Interviewer: The surface this minibinder covers is a stretch of beta sheet and its neighboring loops, with an exposed strand edge, a hydrophobic patch and several acidic side chains. It belongs to a DUF2283 domain-containing protein from the TACK group of archaea.

The target sequence is: MTSRTILDLDLRKILSKIEKAYGIKLPRSVLAVDYGERNDLYIRFRHVEKPVGEPTEDGLLIFFYDNHDDGAVGVEILDLSLLMRE

The 72-residue starting binder is: MSALEYVRKFLETGDKEYYRKAKELYEKHPIPGAKFVKLDLGDEDIYFAIPREAAKEIFRLYLARKRILAAQ

Here is the predicted structure of the unmutated complex.
Amino acid sequence: MTSRTILDLDLRKILSKIEKAYGIKLPRSVLAVDYGERNDLYIRFRHVEKPVGEPTEDGLLIFFYDNHDDGAVGVEILDLSLLMRE
Amino acid sequence: MSALEYVRKFLETGDKEYYRKAKELYEKHPIPGAKFVKLDLGDEDIYFAIPREAAKEIFRLYLARKRILAAQ
């Protein structure tokens, strides 16, 4: 295994892991995925002008909101390897 | 000194003057691609625009600051 690219990502597995680990529901549709060279990942569910991020207490994720009643509009994973470890 | 460096100093020291400087500098020199993040430090919500490449470091400092405040 010599590289990690967006083509190697199992997005359904990643989102399912987040829902299970944090006891939340995430939107069913994904508008954009942006994989970073530091093994970080940003997933956007809905476009909003100025989302505001709220970090988790474990330092692994940032959930982005426009209005909390509408649920997360995006999620940033700071390190995929740490999130998917277990 | 950049806005992000002042954010770092604010989280390391708790000195709100660094937070004020960071906000002032960001207004003059916005960081392309940075996203606003709400940091809950107890007595008030603190907001910074944080670029992705800095997120791990800033969140490490944030969590450390929270632990210091909790230890009182």
């Amino acid at each position: 295994m010599t590289s990690r690219t967006i083509l190697d990502l199992d997005l359904r597995k990643i989102l399912s892991k987040i829902e299970k680990a944090y006891g939340i529901k995430l939107p069913r549709s994904v508008l954009a995925v942006d994989y970073g060279e530091r093994n970080d990942l940003y997933i956007r569910f809905r476009h909003v002008e100025k989302p505001v991020g709220e970090p988790t207490e474990d330092g692994l994720l940032i959930f982005f909101y426009d209005n909390h009643d509408d649920g997360a509009v995006g999620v940033e994973i700071l390190d995929l390897s740490l999130l998917m470890r277990e | 000194m950049s806005a992000l460096e002042y954010v770092r100093k604010f989280l390391e020291t708790g000195d709100k003057e660094y937070y004020r400087k960071a906000k002032e500098l960001y207004e003059k020199h916005p960081i392309p691609g940075a996203k606003f993040v709400k940091l809950d430090l107890g007595d008030e919500d603190i907001y910074f625009a944080i670029p992705r490449e800095a997120a791990k470091e800033i969140f490490r400092l944030y969590l450390a600051r929270k632990r210091i405040l909790a230890a009182q």

How do they fit together?

Designer: Every structure and outcome here is computed from models of the interface, and none is measured. The binder's first strand pairs with the target's strand edge at Gly53. Its third helix lies across target Pro55, Ile62 and Leu78 and reaches the acidic residues around them. Each candidate is compared with the parent sequence, meaning the best design so far.

Interviewer: Does L39F+L63K improve complementarity at the interface with the target?

Designer: No, predicted binding is about unchanged. On the binder's first strand, Leu39 only grazes target Pro55, and phenylalanine finds no lasting contact. On the third helix, Lys63 trades leucine's packing against target Glu57 for a hydrogen bond to the backbone of Asp58. Binder Lys56 also gains one to the backbone of target Arg38. The gains and losses may cancel, and the parent sequence stays.

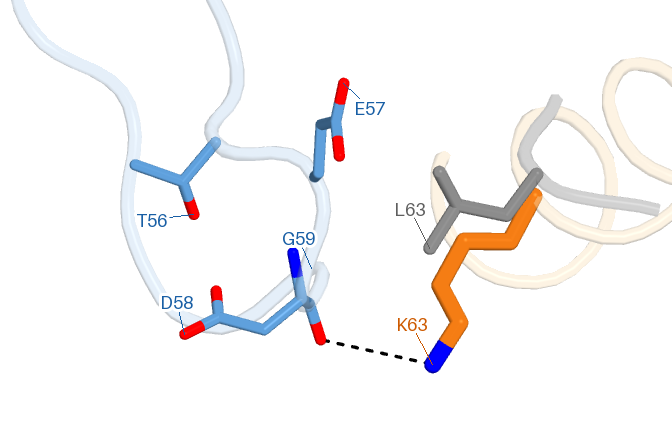
L63K near target Glu57, Asp58 and Gly59, with the old side chain gray, the new one orange and target residues blue. Throughout, dashed lines are the polar contacts of just the one model drawn; a bond that most other predictions lack is treated as absent in the text.

Interviewer: Gain, loss or no change from F59L+K66R?

Designer: A large predicted loss. In the parent sequence's third helix, Phe59 covers target Pro55, Ile62 and Leu78, while Lys66 forms a salt bridge with target Glu57. The candidate cannot be placed reliably, so its contacts are unknown. Arginine keeps the charge and leucine stays hydrophobic, but both change shape, and either could be responsible.

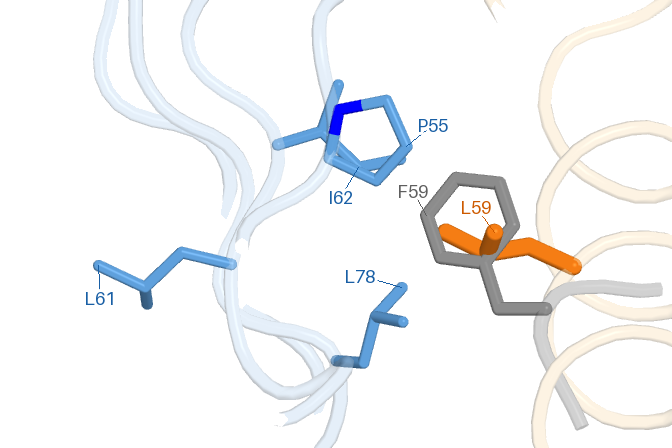
F59L beside target Pro55, Ile62 and Leu78.

Interviewer: Does F36P+Y62M make this a weaker binder of the target?

Designer: Yes, far weaker in the prediction, with no dependable bound arrangement. Binder Phe36 makes a backbone hydrogen bond with target Gly53, and binder Tyr62 rests against target Pro55. Proline lacks an amide hydrogen and tends to distort strands, so it may disrupt the pairing, though losing the tyrosine ring could also matter.

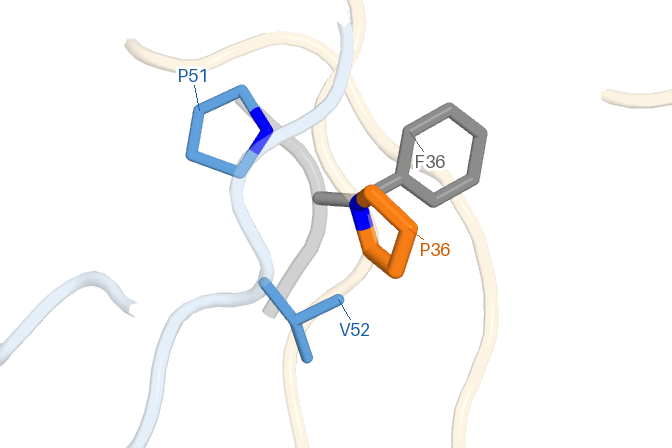
F36P beside target Pro51 and Val52.

Interviewer: Does R52W improve the fit to the target?

Designer: No, predicted binding worsens sharply. Arg52, on the binder's third helix, forms salt bridges with target Asp34 and Asp40, hydrogen bonds to the Asp34 backbone and lies against Glu76. With tryptophan, no convincing complex emerges. Since this mutation comes alone, it suggests that a bulky neutral ring cannot replace a flexible positive side chain among these acids.

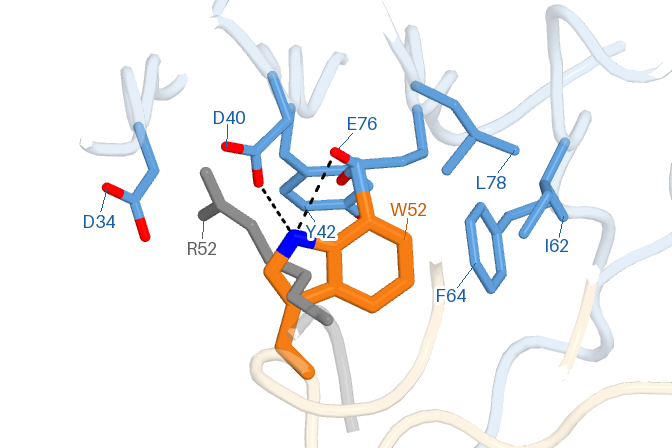
R52W among target Asp34, Asp40, Tyr42 and Glu76.

Interviewer: Is F36E a gain, a loss or no change?

Designer: A predicted gain, and this candidate becomes the parent sequence. Binder Glu36 keeps the same backbone hydrogen bond with target Gly53 that phenylalanine makes, so the contacts don't explain the improvement. They do suggest that strand pairing here needs no aromatic side chain.

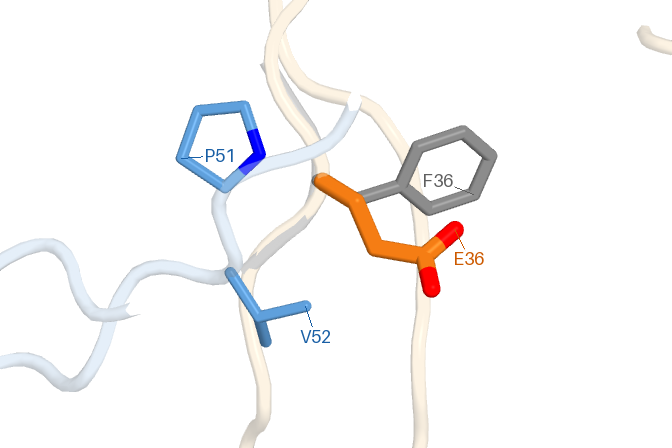
F36E beside target Pro51 and Val52.

Interviewer: Does K35Y+V37Y weaken the binder?

Designer: Yes, it is predicted to be weaker. On the first strand, Tyr35 keeps lysine's contact with target Tyr42 and Phe64 but loses the salt bridge to Glu76. Binder Tyr37 still touches target Gly53, leaves Pro55, reaches Ile62 and Phe64, and hydrogen bonds to Glu76.

Elsewhere, binder Leu39 gains contact with target Pro55, and binder Lys56 bonds to the backbone of target Leu78, but binder Arg52 and Lys56 lose packing against target Asp34 and Asp79, respectively. The new contacts apparently don't make up for the disturbed ones, and neither mutation is kept.

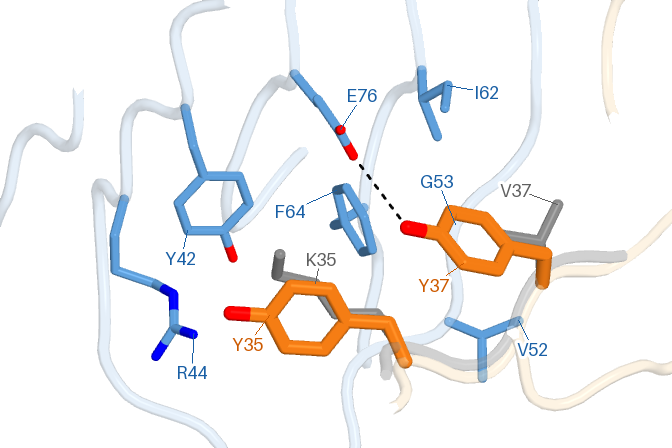
K35Y+V37Y near target Tyr42, Gly53, Ile62, Phe64 and Glu76.

Interviewer: Does K35A+K38I make the interface more complementary?

Designer: No, modelled binding is far worse, and the binder's position becomes uncertain. In the parent sequence, Lys35 pairs with target Glu76 and Lys38 with target Glu54. Removing both positive charges plausibly costs the first strand its attraction to this acidic surface. Alanine also offers little to lay against target Tyr42 and Phe64.

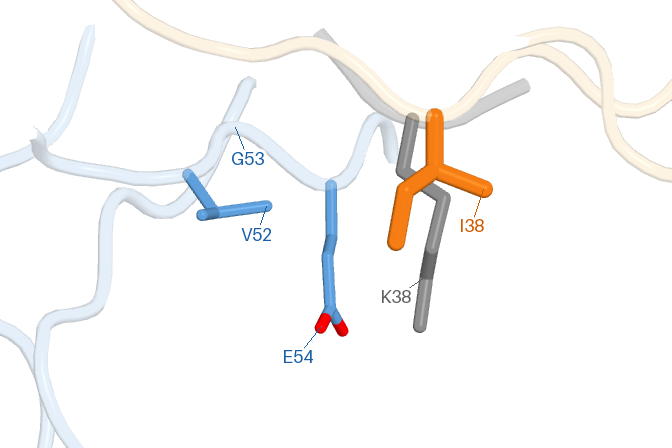
K38I beside target Val52, Gly53 and Glu54.

Interviewer: Gain, loss or no change from R52W+K56Q?

Designer: A large computed loss, with no trustworthy placement. Besides replacing binder Arg52, this removes the charge of binder Lys56, which lies against target Leu78 and forms a salt bridge with Asp79. R52W already does great harm alone, so the pair says little about glutamine.

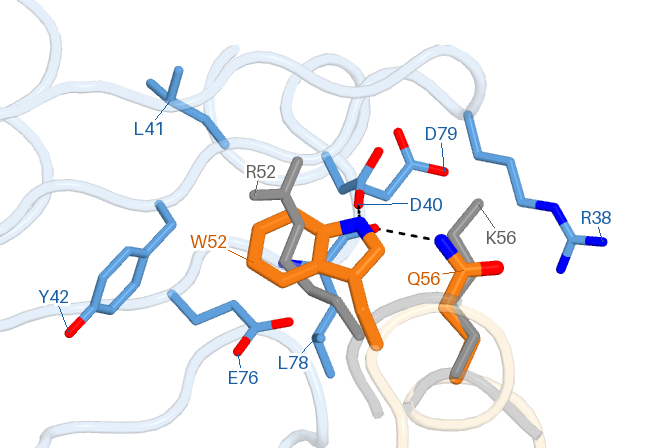
R52W+K56Q near target Asp40, Glu76, Leu78 and Asp79.

Interviewer: Does V37N+D43G make this a weaker binder?

Designer: No, a stronger one by prediction, and both mutations join the parent sequence. Binder Asn37 keeps valine's contact with target Gly53 but gives up Pro55, which binder Leu39 now rests against. Binder position 43 sits in a loop and has no stable target contact either way. Glycine might ease the loop's geometry or help by removing a negative charge, but neither mutation can be credited separately.

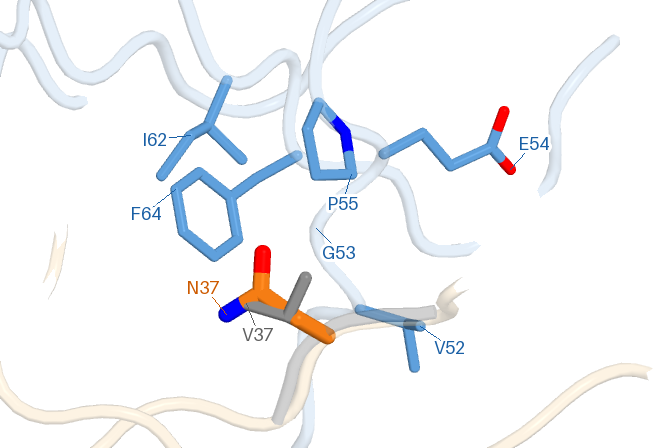
V37N near target Gly53, Pro55, Ile62 and Phe64.

Interviewer: Does K38S+R52S improve complementarity?

Designer: No, expected binding falls steeply, and the model settles on no clear complex. Binder Lys38 pairs with target Glu54, and binder Arg52 with target Asp34 and Asp40. Serine is short and neutral, so the likely cost is the loss of salt bridges from strand and helix together.

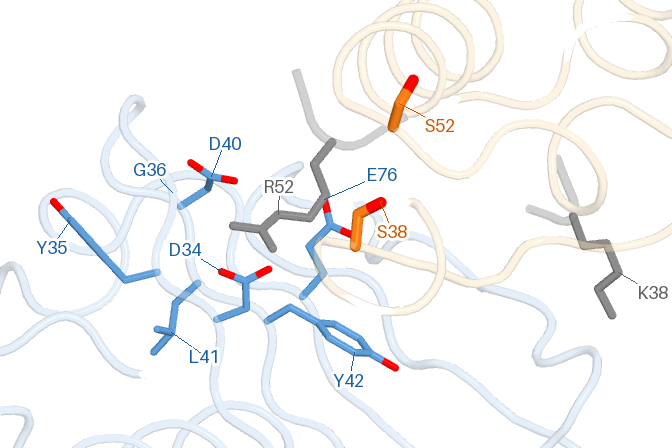
K38S+R52S laid onto the parent sequence's pose, with target Asp34, Asp40, Tyr42 and Glu76.

Interviewer: What about N37S+L39V: gain, loss or no change?

Designer: A large predicted loss. Binder Asn37 touches target Gly53, and binder Leu39 touches target Pro55. Shortening both side chains could leave that stretch poorly covered, but the candidate's placement is too doubtful to confirm this.

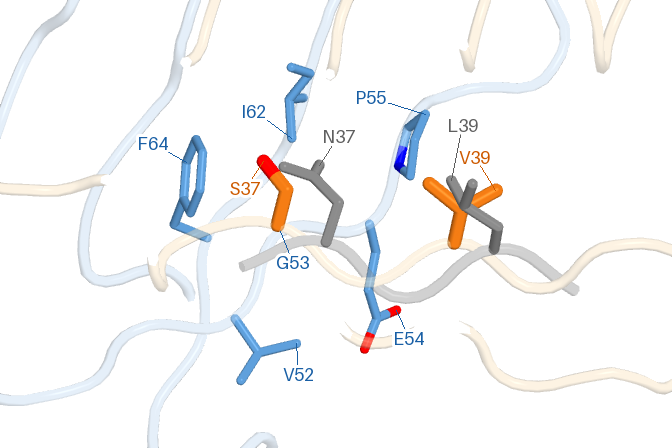
N37S+L39V laid onto the parent sequence's pose, with target Gly53, Glu54 and Pro55.

Interviewer: Is the binder weaker with K35L+K38I?

Designer: Yes, much weaker as modelled, with no reliable binding geometry. Leucine offers more hydrophobic surface at binder position 35 than alanine does, yet neither can replace the salt bridge to target Glu76. Both candidates also carry K38I, which removes the partner of target Glu54, so the blame cannot be divided.

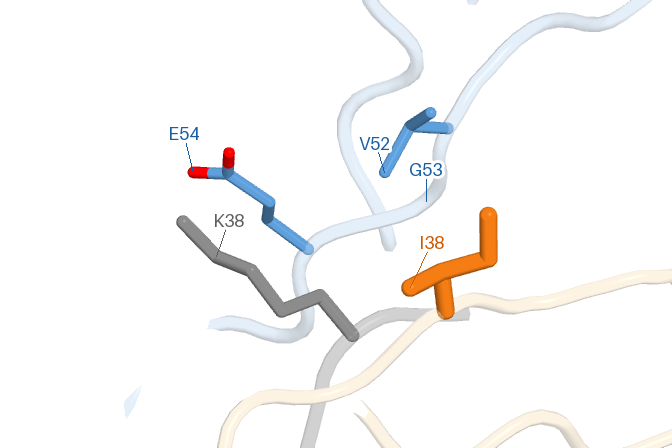
K38I with target Val52, Gly53 and Glu54.

Interviewer: Does E36N+Y47L give a better fit at the interface?

Designer: No, predicted binding is far worse. In the current parent sequence, Glu36 and the second strand's Tyr47 both lean on target Val52, and Glu36 keeps its backbone bond to target Gly53. Asparagine could in principle make that bond too, so poorer packing around Val52 is one possibility. No credible complex is available to check it.

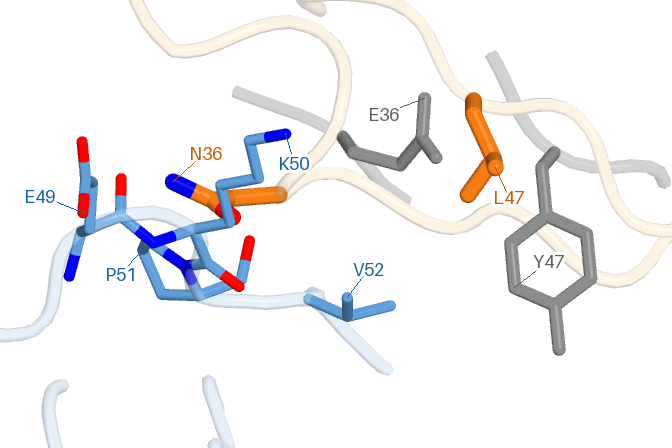
E36N+Y47L laid onto the parent sequence's pose, with target Lys50, Pro51 and Val52.

Interviewer: Gain, loss or no change from R52E+L63V?

Designer: A large loss in the prediction. Binder Glu52 replaces arginine's salt bridges with a negative charge close to target Asp40 and Glu76. Binder Val63 only skims the target loop from Glu57 to Gly59, where leucine sits against Glu57. Repulsion is a likely contributor, though the looser loop contact may add to it.

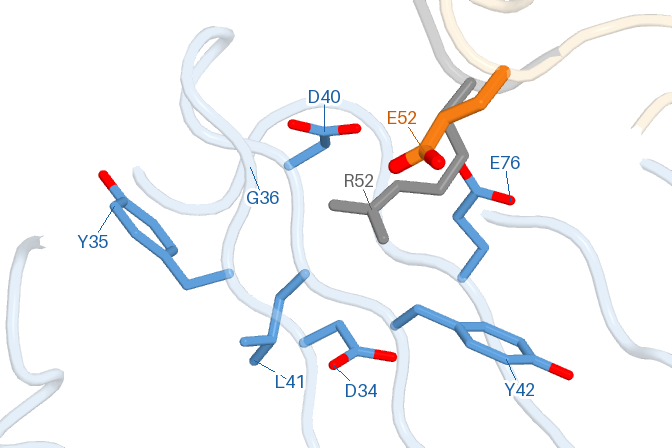
R52E among target Asp34, Asp40, Tyr42 and Glu76.

Interviewer: Does K56T+F59I weaken binding?

Designer: Yes, the computed binding is far weaker, and the new contacts cannot be read with confidence. Threonine cannot reproduce the salt bridge from binder Lys56 to target Asp79, and isoleucine reshapes the surface that binder Phe59 presents to target Pro55 and Ile62. Either change on the third helix could account for the result.

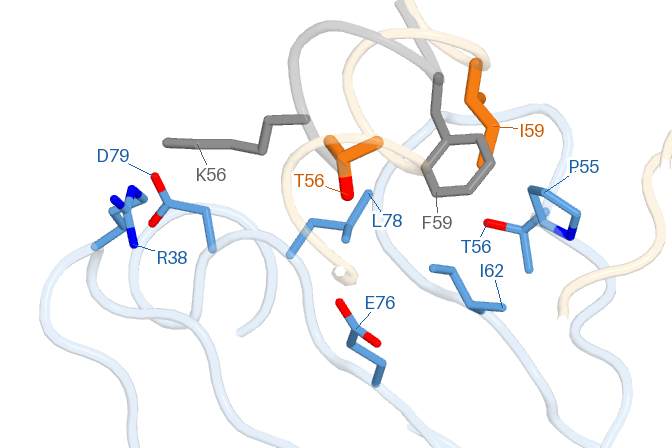
K56T+F59I laid onto the parent sequence's pose, with target Pro55, Ile62, Leu78 and Asp79.

Interviewer: Does N37I+F59V improve complementarity with the target?

Designer: Yes, predicted binding improves, and both mutations enter the parent sequence. Where binder Asn37 touches only target Gly53, isoleucine also reaches Pro55, Ile62 and Phe64. Binder Val59 keeps phenylalanine's contacts with target Pro55 and Ile62 and adds Gly59 and Leu78. Binder Arg52 gains a hydrogen bond to the backbone of target Asp40 while losing its packing against Glu76.

Binder positions 37 and 59 share one hydrophobic patch, so a more hydrophobic residue on the strand may complement a smaller one on the helix. Leucine and isoleucine at 59 appear with different companion mutations, so this doesn't establish that valine alone is better.

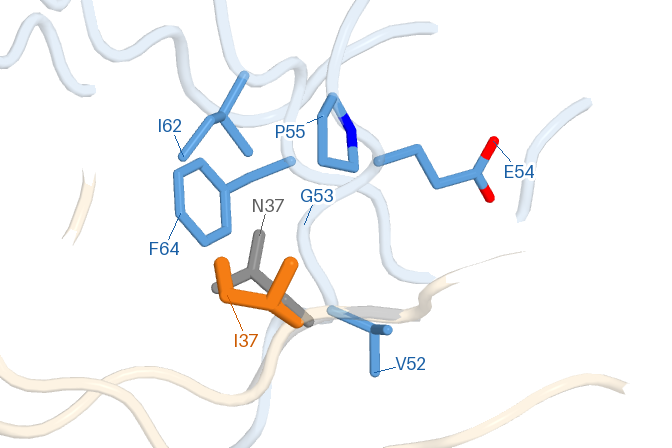
N37I near target Gly53, Pro55, Ile62 and Phe64.

Interviewer: Is K35Y+R52A a gain, a loss or no change?

Designer: A predicted loss. Binder Ala52 merely brushes target Arg38 and Asp40, giving up arginine's salt bridges and hydrogen bonds. Binder Tyr35 keeps contact with target Phe64 but exchanges Tyr42 for Ile62. The effects seem to spread: binder Ile37 loses target Pro55 and Phe64, and binder Lys56 loses target Leu78.

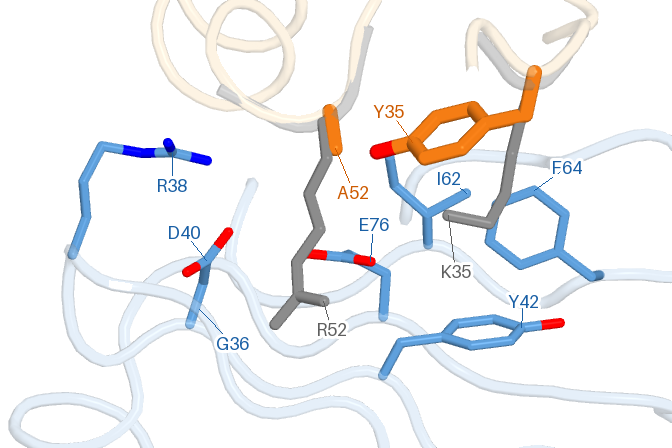
K35Y+R52A near target Arg38, Asp40, Tyr42, Ile62 and Phe64.

Interviewer: Does E53L make this a weaker binder?

Designer: No, modelled binding is about the same. Glu53, on the binder's third helix, hardly reaches target Arg38, whereas Leu53 lies against it and makes a hydrogen bond to it involving the backbone. Binder Arg52 also regains contact with target Glu76. The added contacts bring no clear benefit, so the mutation is not carried forward.

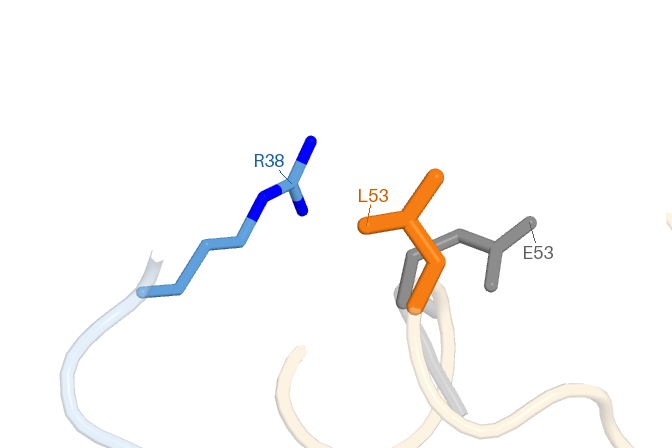
E53L beside target Arg38.

Interviewer: Does K38M improve the fit to the target?

Designer: No, predicted binding is essentially unchanged, and the parent sequence stays. Binder Met38 keeps the backbone bond with target Gly53 and the packing against Glu54, but loses the salt bridge. Binder Ile37 also loses contact with target Gly53, Ile62 and Phe64, and the contacts don't explain why this costs so little. A long, unbranched side chain may suffice at binder position 38, even without a charge.

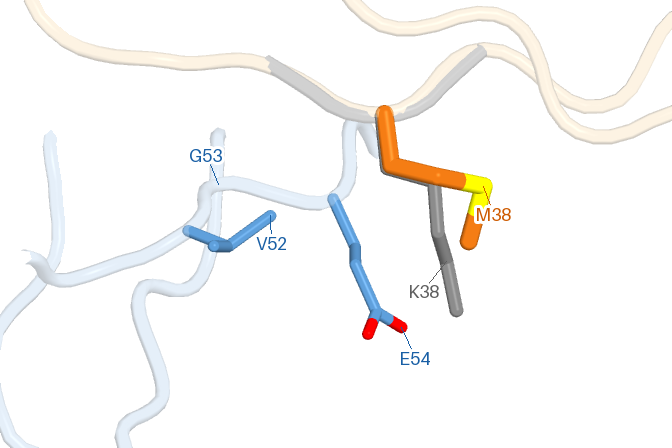
K38M beside target Val52, Gly53 and Glu54.

Interviewer: Which candidate ranks best overall?

Designer: The one carrying F36E+V37I+D43G+F59V relative to the start. It is predicted to bind far better than the starting design, and its interface is modelled with confidence.

Its sequence is: MSALEYVRKFLETGDKEYYRKAKELYEKHPIPGAKEIKLDLGGEDIYFAIPREAAKEIVRLYLARKRILAAQ

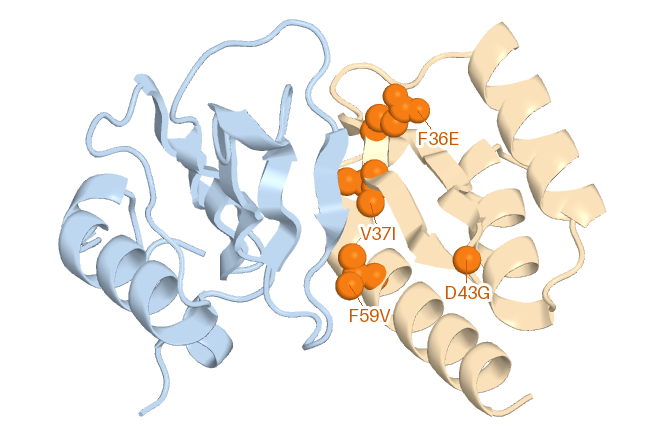
The whole final complex, with the target pale blue, the binder pale orange and the side chains that differ from the start as orange spheres.

Interviewer: What does this target want from a binder?

Designer: The predictions favor a paired strand, a well-covered hydrophobic patch and positive charges facing the surrounding acids. Binder positions 36 and 38 supply backbone bonds to target Gly53, with glutamate preferred over phenylalanine at 36 and either lysine or methionine serving at 38. Binder Ile37 and Val59 together cover the patch around target Pro55 and Ile62, supported by binder Leu39 and Tyr62, while binder Tyr47 covers target Val52.

The clearest preference is for arginine at binder position 52, facing target Asp34 and Asp40, since every candidate that replaces it ranks lower. The best design also keeps Lys35 against target Tyr42 and Phe64, Lys56 by target Asp79, and Leu63 and Lys66 by target Glu57, though the evidence for those comes only from paired mutations.

The predictions argue against a neutral or acidic residue at binder position 52 and, less directly, against proline in the pairing strand, removing both Lys35 and Lys38, or shortening 37 and 39 together. They favor choosing side chains that share a patch as a set, because an added contact does not by itself make a better design.